The target was an MmcQ/YjbR family DNA-binding protein from Eubacteriales, with the sequence: MTGRELTGLCLTWPDAYEDYPFGDEWAVLRHRGTHKIFAMVFEREGKLLMNLKCEPMQAEFWRKVHPQVTPGYHMNKTHWNTIDVNGGLEEETLRGMIDHSWELTAPRERRKSR

The starting binder was a nanobody (VHH) of 122 residues: ELQLVESGGGLVQAGGSLTVSCAASGRTDRIYPMAWSRQAPGKERELVAGIEKDGKKVYADTVKGRFTISRDNAKNTLYLQMNSLKPEDTAMYYCAAMARNKKRRYAFKSYWGQGTQVTVSG

Computed backbone of the complex, before any changes:
């Protein structure tokens, strides 16, 4: 998967748009209404990497189970992971991690309060 | 909706053994991965053990060799066999599951049980 393909995938989530606040090396995926970041796409040491927000317990679980998942690079390490996108994760797992980050950064759903 | 109910907690002497269980009900066809966590009074919740869709198991260093996670897919029940228990293992033990909904973009939503208390004395 290429960085453009990955960015294109992220743009299929509702209200997603891409931004380049640090130049073209880092694509930042945001919610259109709030402008909150739900993903960052970049390359480092020849690897395609993505930062995603993750609930802390789930983040620890993924890091222990998948060597492709490490603490967030240049992000809060309690709430963000870095994913080696081409490191062998199943596509459904990757899509699930994107969806989880998108939901965490979107307005809360009403039904969770009760 | 997916529901998780833990059971099997209790009071046990140091060096003893205990099995805790987590029964999953509701939309159980999409439960993977599953995990046990624990929280002692005044401490942060910590991952104890997890089991992935492909059966890969992970353990916290503090329980490795003493605890065994397993899952009965026919009963949708997660187990944690705890051997050689220490007072430091005293905590509320929580079952967790990540579930998928392929009708929506929901890939992983975390579900938690209410917990079962394990108290190790001596």
């Amino acid at each position: 998967m290429t960085g453009r393909e990955l960015t294109g995938l992220c743009l299929t989530w509702p209200d997603a748009y891409e931004d380049y606040p640090f130049g073209d090396e880092w694509a930042v995926l945001r919610h259109r209404g709030t402008h909150k970041i739900f993903a960052m796409v970049f390359e480092r040491e020849g690897k395609l990497l993505m930062n995603l927000k993750c609930e802390p317990m789930q983040a620890e679980f993924w890091r222990k189970v998948h060597p492709q998942v490490t603490p967030g690079y240049h992000m809060n390490k309690t709430h963000w992971n870095t994913i080696d996108v081409n490191g062998g994760l199943e596509e459904e797992t990757l899509r699930g991690m994107i969806d989880h980050s998108w939901e965490l950064t979107a307005p809360r759903e009403r039904r969770k309060s009760r | 909706e997916l529901q998780l109910v833990e059971s099997g907690g209790g009071l046990v002497q140091a060096g003893g053994s205990l099995t805790v269980s987590c029964a999953a009900s509701g939309r159980t066809d999409r439960i993977y991965p599953m995990a046990w966590s624990r929280q002692a009074p005044g401490k942060e919740r910590e991952l104890v053990a997890g089991i992935e869709k492909d059966g890969k198991k992970v353990y916290a260093d503090t329980v490795k060799g003493r605890f065994t996670i397993s899952r009965d897919n026919a009963k949708n029940t997660l187990y944690l066999q705890m051997n050689s228990l220490k007072p430091e293992d005293t905590a509320m033990y929580y079952c967790a599951a990540m579930a998928r909904n392929k009708k929506r973009r929901y890939a992983f939503k975390s579900y938690w049980g209410q917990g079962t208390q394990v108290t190790v004395s001596g």

Residues are numbered sequentially along each chain, without an antibody numbering scheme. The site was mainly helical, with a hydrophobic patch formed by target M57, F61, W62 and V65 and a more acidic stretch bearing E92 and D99. The nanobody covered the patch with framework and CDR residues and reached the acidic stretch with CDR3. All structures and effects on binding were computed by a predictive model, and none was measured.

## Round 1

With R to K at position 105, Y to H at 106 and F to A at 108, the binder was predicted to associate far less readily than the starting design. Binder F108 had rested against target W62, T93 and G96, so losing its ring was a plausible cause, although the variant could not be placed reliably.

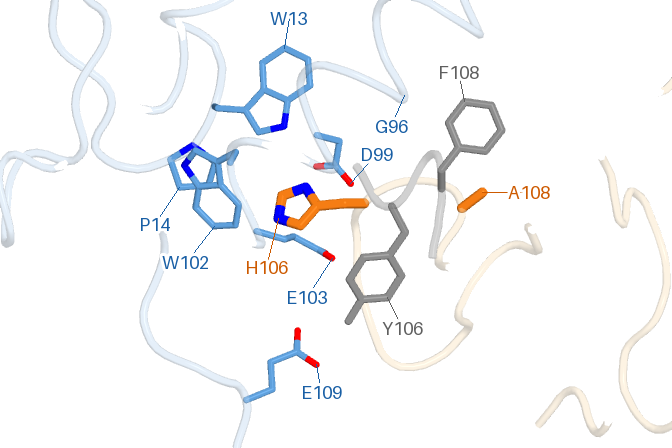
Y to H at 106 and F to A at 108, overlaid on the earlier pose near target G96 and D99, with old side chains gray, new ones orange and target residues blue. In every panel, a dashed line is a polar contact in that particular model; the text follows the consensus of the predictions, so the two can differ.

## Round 2

The variant with P to L at position 33, I to W at 51 and Y to K at 106 was dropped for weaker predicted binding. Of these binder residues, only P33 had made substantial contact, with target F61 and W62. The new pose was too uncertain to reveal a cause.

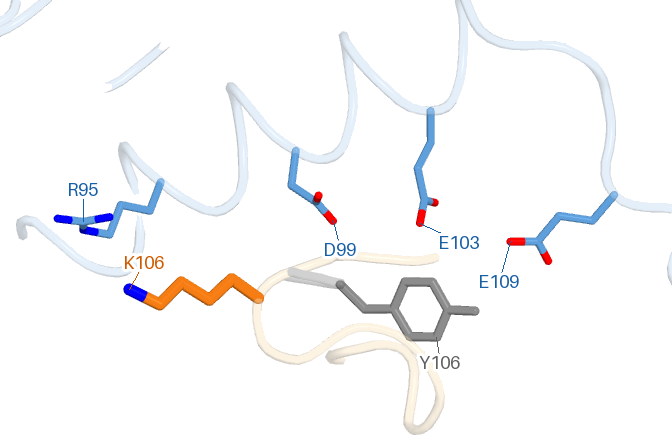
Y to K at 106, overlaid on the earlier pose near target R95, D99 and E103.

## Round 3

Had G to L at position 50, R to L at 105 and F to D at 108 been adopted, the predicted hold on the target would have been far weaker. No dependable pose emerged, but a charged aspartate probably suited the hydrophobic seat of binder F108 poorly.

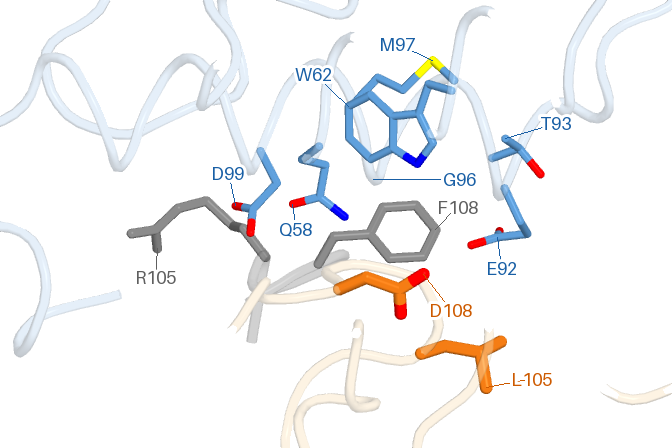
F to D at 108 and R to L at 105, with target W62, T93 and G96.

## Round 4

With M to I at position 98, the modelled association improved greatly, and this variant became the current lead. The methionine in CDR3 had touched target Q58 and F61; isoleucine kept both and added M57 and W62. Its branched, less flexible side chain probably fitted the hydrophobic patch more snugly. The backbones of binder L47 and F108 also gained hydrogen bonds to target E60 and Q58, respectively.

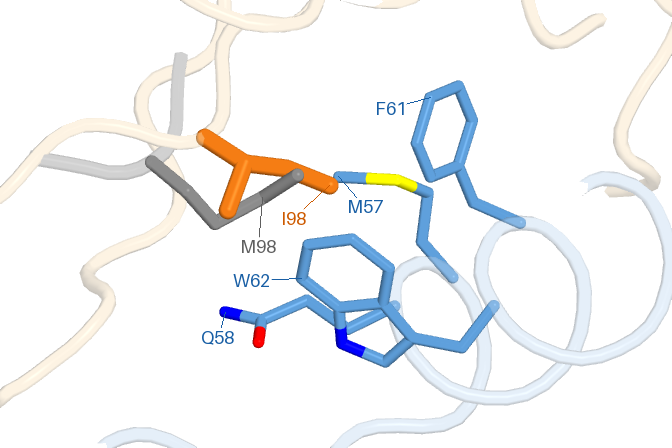
M to I at 98, with target M57, Q58, F61 and W62.

## Round 5

The binder bearing S to V at position 110 was predicted to adhere far worse than the current lead. The serine, late in CDR3, had hydrogen-bonded to target E55 and Q58. Valine, having no hydroxyl, merely lay against Q58, which probably accounted for part of the loss.

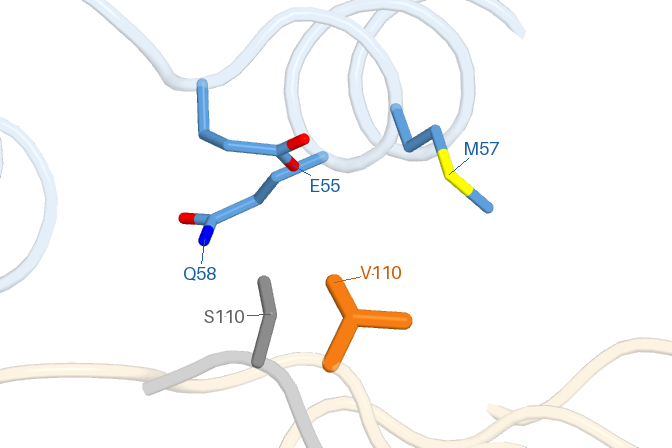
S to V at 110, with target E55, M57 and Q58.

## Round 6

For N to T at position 101, R to Y at 105 and A to G at 107, predicted binding was higher, and all three were carried forward. Binder R105 had lacked a stable partner in the current lead, whereas tyrosine lay against target W13, P14 and D99 and hydrogen-bonded to the T12 backbone. Binder position 101 still made no lasting contact, and 107 kept its backbone bond to target D99. The tyrosine was thus the likeliest contributor, though it was not tested alone.

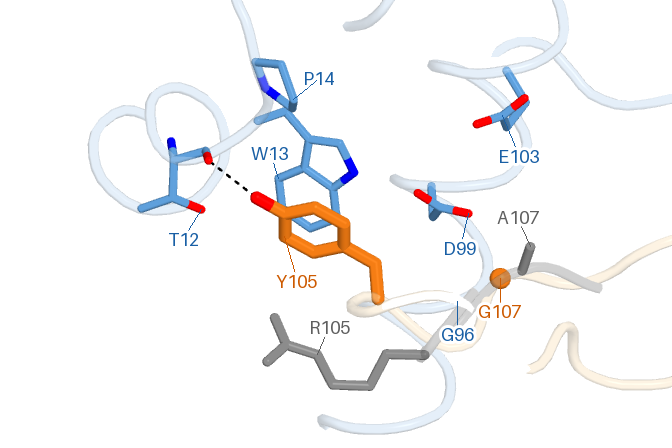
R to Y at 105 and A to G at 107, with target T12, W13, P14 and D99.

## Round 7

The variant with S to T at position 110 was predicted to associate far less readily than the current lead. Threonine kept the hydrogen bonds to target E55 and Q58 and added contact with M57, but binder A96 lost target M57, and binder Y105 lost target T12 and W13. A hydroxyl was apparently insufficient; the branching shared by threonine and valine may have disturbed the seating of CDR3.

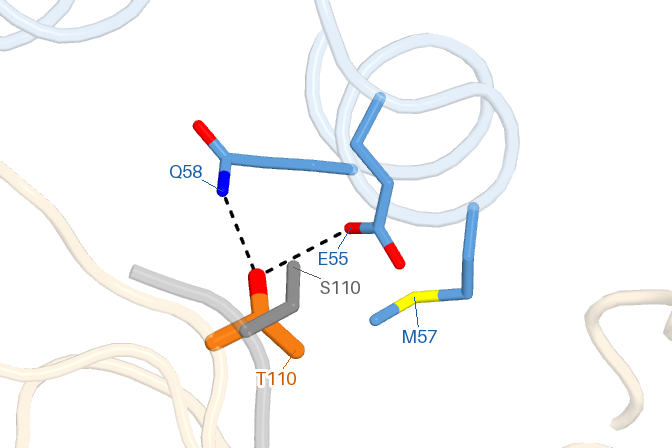
S to T at 110, with target E55, M57 and Q58.

## Round 8

The substitution K to S at position 102 lowered computed binding and was discarded. Neither residue engaged the target steadily, so direct contacts did not explain the result. Elsewhere, binder Y105 and F108 lost hydrogen bonds to the target backbone, suggesting an indirect effect on the loop.

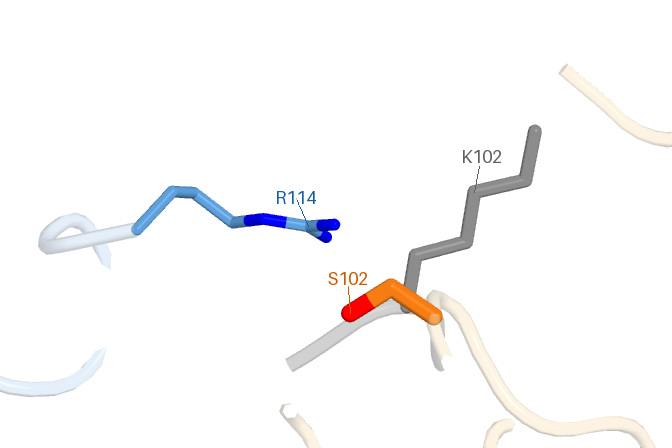
K to S at 102, with target R114.

## Round 9

Adopting G to L at position 50, R to D at 100 and S to T at 110 was expected to loosen the hold greatly. Leucine reached target F61 and V65, aspartate lost the arginine's contacts with target E92, and the binder shifted. Crowding or charge repulsion may have contributed, but the threonine had already been unfavorable alone.

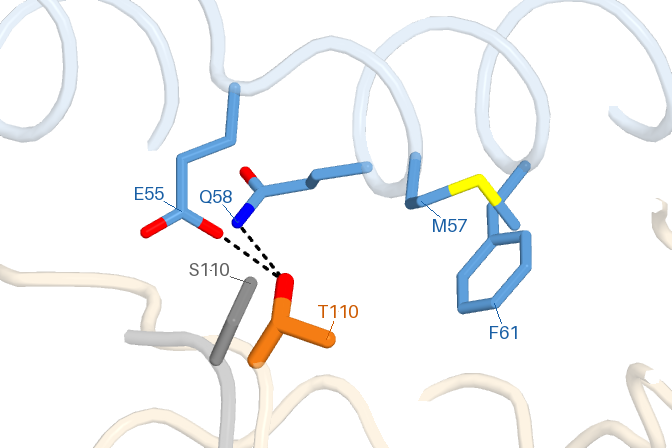
S to T at 110, with target E55, M57, Q58 and F61.

## Round 10

With G to L at position 50, Y to W at 59 and Y to V at 105, the modelled association deteriorated sharply. Valine kept none of the tyrosine's contacts around target W13 and P14, while binder position 59 remained peripheral. Leucine again met target F61 and V65 in a displaced pose, hinting that its bulk pushed the binder aside.

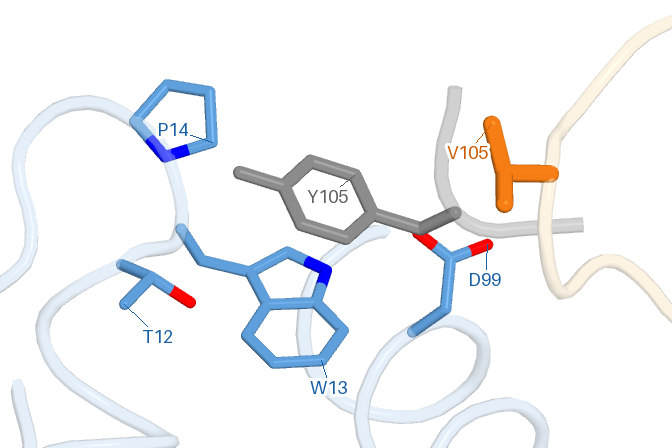
Y to V at 105, with target T12, W13, P14 and D99.

## Round 11

The binder bearing Y to G at position 106 was predicted to adhere less well than the current lead. This tyrosine had only grazed target G96, yet without it the neighboring binder Y105 lost contact with target D99. Glycine may have made the loop too flexible.

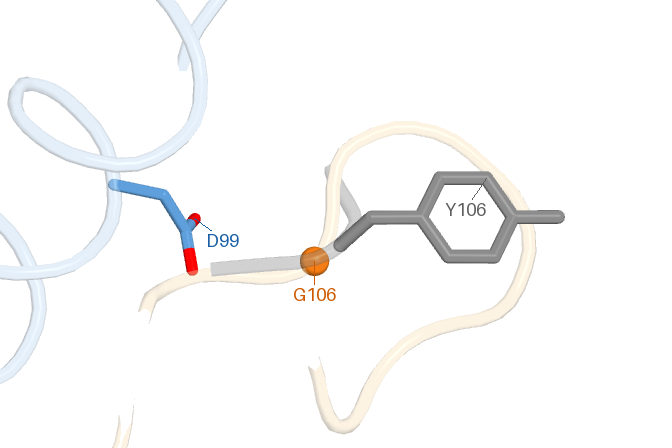
Y to G at 106, with target D99.

## Round 12

For G to R at position 107, computed binding was far lower. Arginine formed salt bridges with target D99 and E103, but the glycine's backbone hydrogen bond to D99 disappeared and the pose moved. The added bulk, and a positive charge near target R114, probably outweighed the new ion pairs.

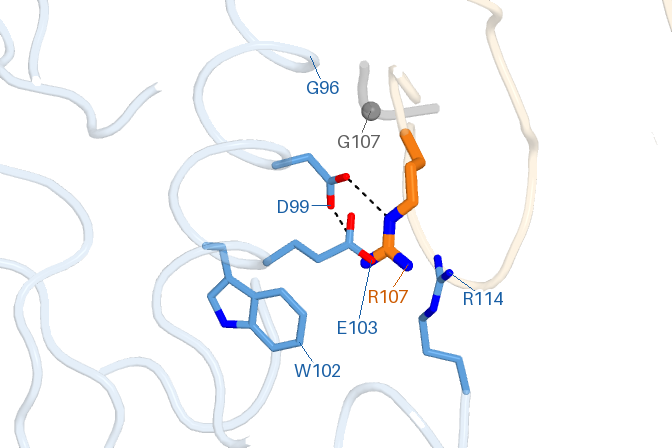
G to R at 107, with target D99, E103 and R114.

## Round 13

The variant with I to W at position 51, K to S at 103 and K to Y at 109 was predicted to associate more readily, and it became the current lead. Binder K109 had only brushed target Q58, whereas tyrosine lay against target R114 and hydrogen-bonded to it, a pairing suited to an uncharged, polar ring. Serine gave up a salt bridge to target E103, and binder position 51 stayed marginal. The contacts pointed to the tyrosine, although no variant isolated it.

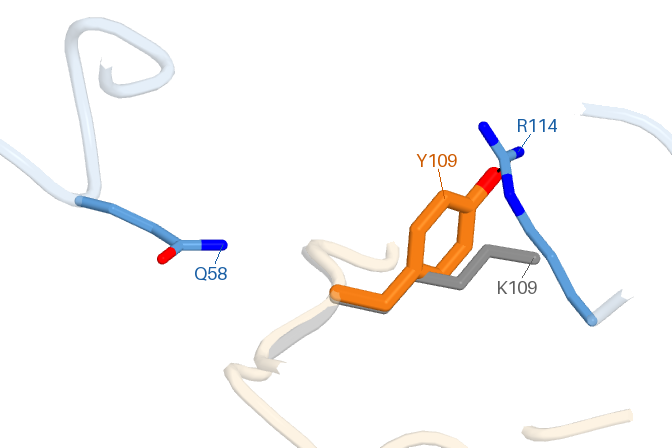
K to Y at 109, with target Q58 and R114.

## Round 14

The combination of K to S at position 102, Y to G at 106 and S to T at 110 was set aside for poorer predicted binding. Each substitution had been unfavorable alone. Threonine again preserved the bonds to target E55 and Q58, while binder A96 again parted from target M57.

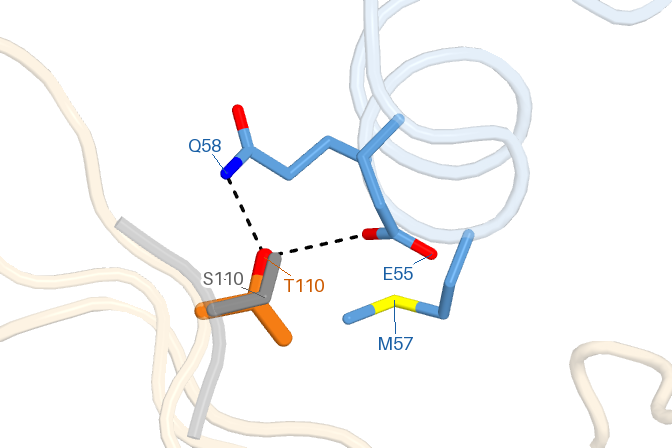
S to T at 110, with target E55, M57 and Q58.

## Round 15

Had Y to F at position 105, Y to W at 109 and S to D at 110 been adopted, the modelled hold would have been much weaker. Each removed a hydroxyl, and the hydrogen bonds to target T12, R114 and E55 vanished. In the altered pose, tryptophan moved onto target M57, Q58 and F61, while aspartate made no stable contact, perhaps repelled by target E55.

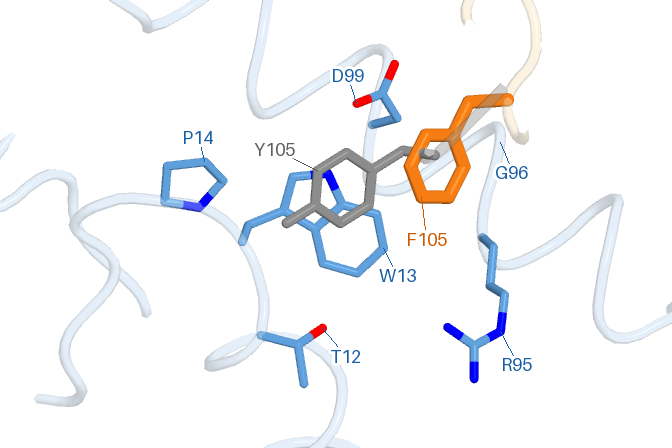
Y to F at 105, with target T12, W13, R95 and D99.

## Round 16

With Y to I at position 59, Y to N at 106 and Y to F at 109, the predicted association declined steeply. The binder shifted, asparagine met target D99, and the ring at 109 left target R114 for M57, Q58 and F61. The tyrosine hydroxyl may have kept that ring away from the hydrophobic patch, though the other substitutions confounded this reading.

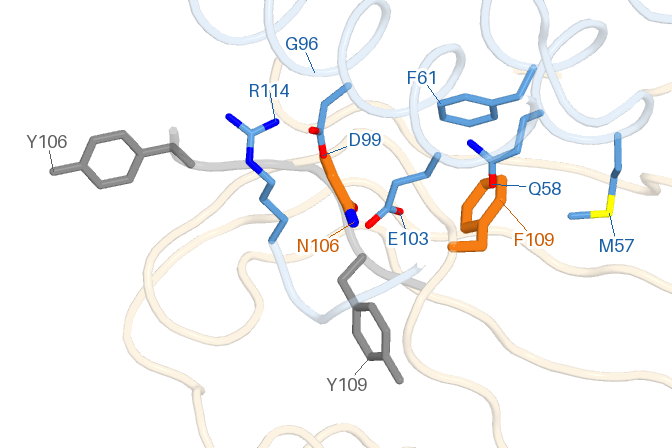
Y to F at 109 and Y to N at 106, with the old binder overlaid on the new pose near target M57, F61, D99 and R114.

## Round 17

The binder bearing P to V at position 33, R to Q at 104 and Y to W at 109 was expected to adhere far worse than the current lead. Valine added contact with target W62, and glutamine remained peripheral. Tryptophan again abandoned target R114 for the patch as the pose changed, and binder I98 lost target F61, suggesting competition for the same surface.

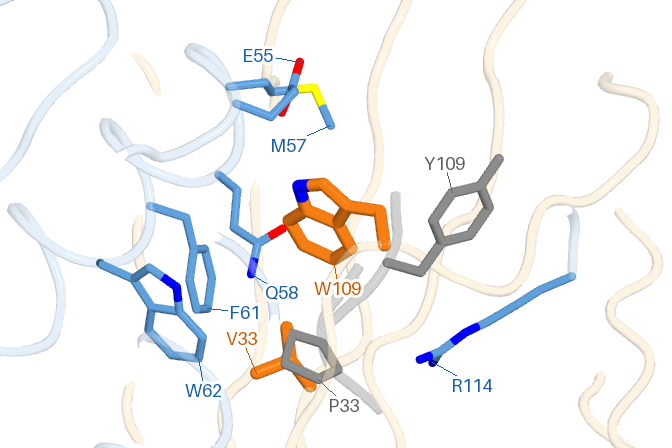
Y to W at 109 and P to V at 33, with target M57, F61, W62 and R114.

## Round 18

For P to F at position 33, K to D at 56 and G to H at 107, predicted binding was much lower. Binder P33 had rested on target F61, and binder K56 had hydrogen-bonded to the backbone of target V65. Large rings may have crowded the interface, but no reliable pose was available to support this.

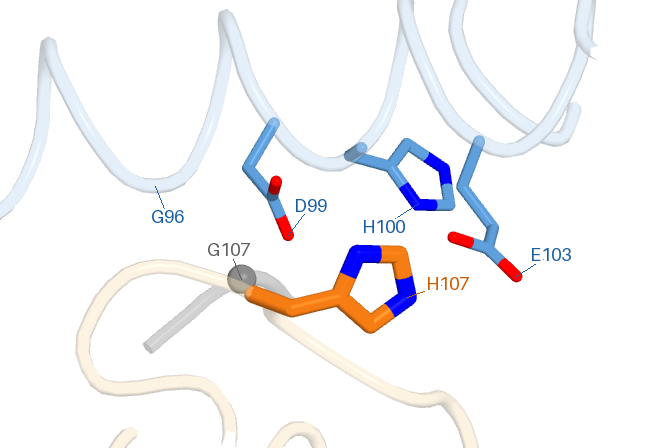
G to H at 107, with target G96, D99, H100 and E103.

## The resulting design

The best design came from round 13, retained the substitutions of rounds 4 and 6, and was predicted to bind far better than the start, with a confidently modelled interface. Its sequence was: ELQLVESGGGLVQAGGSLTVSCAASGRTDRIYPMAWSRQAPGKERELVAGWEKDGKKVYADTVKGRFTISRDNAKNTLYLQMNSLKPEDTAMYYCAAIARTKSRYYGFYSYWGQGTQVTVSG

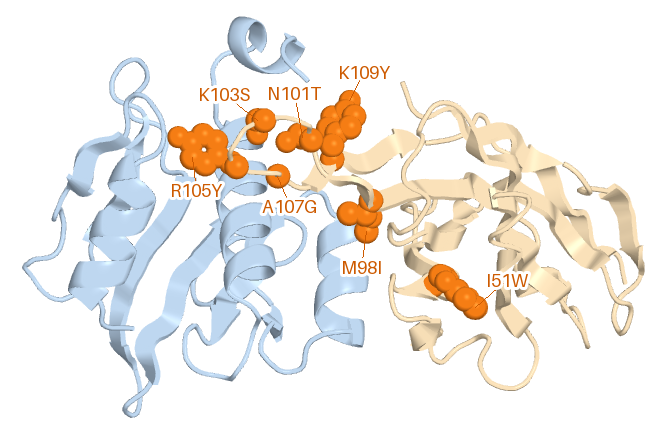
The final complex, with the target pale blue, the binder pale orange and side chains differing from the start as orange spheres.

The predictions favored a hydrophobic center, with binder I98 against target M57, F61 and W62, and binder F108 against target W62 and the helix bearing G96. Binder P33, L47, V58 and W112 completed the cover of the patch. Around this center they favored hydroxyl-bearing side chains: tyrosine at 105 for target T12 to P14, tyrosine at 109 for target R114, and a small serine at 110 for target E55 and Q58. Among these, the evidence was firmest for positions 98 and 110, which were changed singly.

The predictions disfavored branching at binder position 110, bulk at 107, and the replacement of K102 by serine or Y106 by glycine, although those two scarcely met the target. Less directly, combined substitutions argued against leucine at 50, loss of the ring at 108, and giving up either tyrosine at 105 or 109, even for another aromatic residue.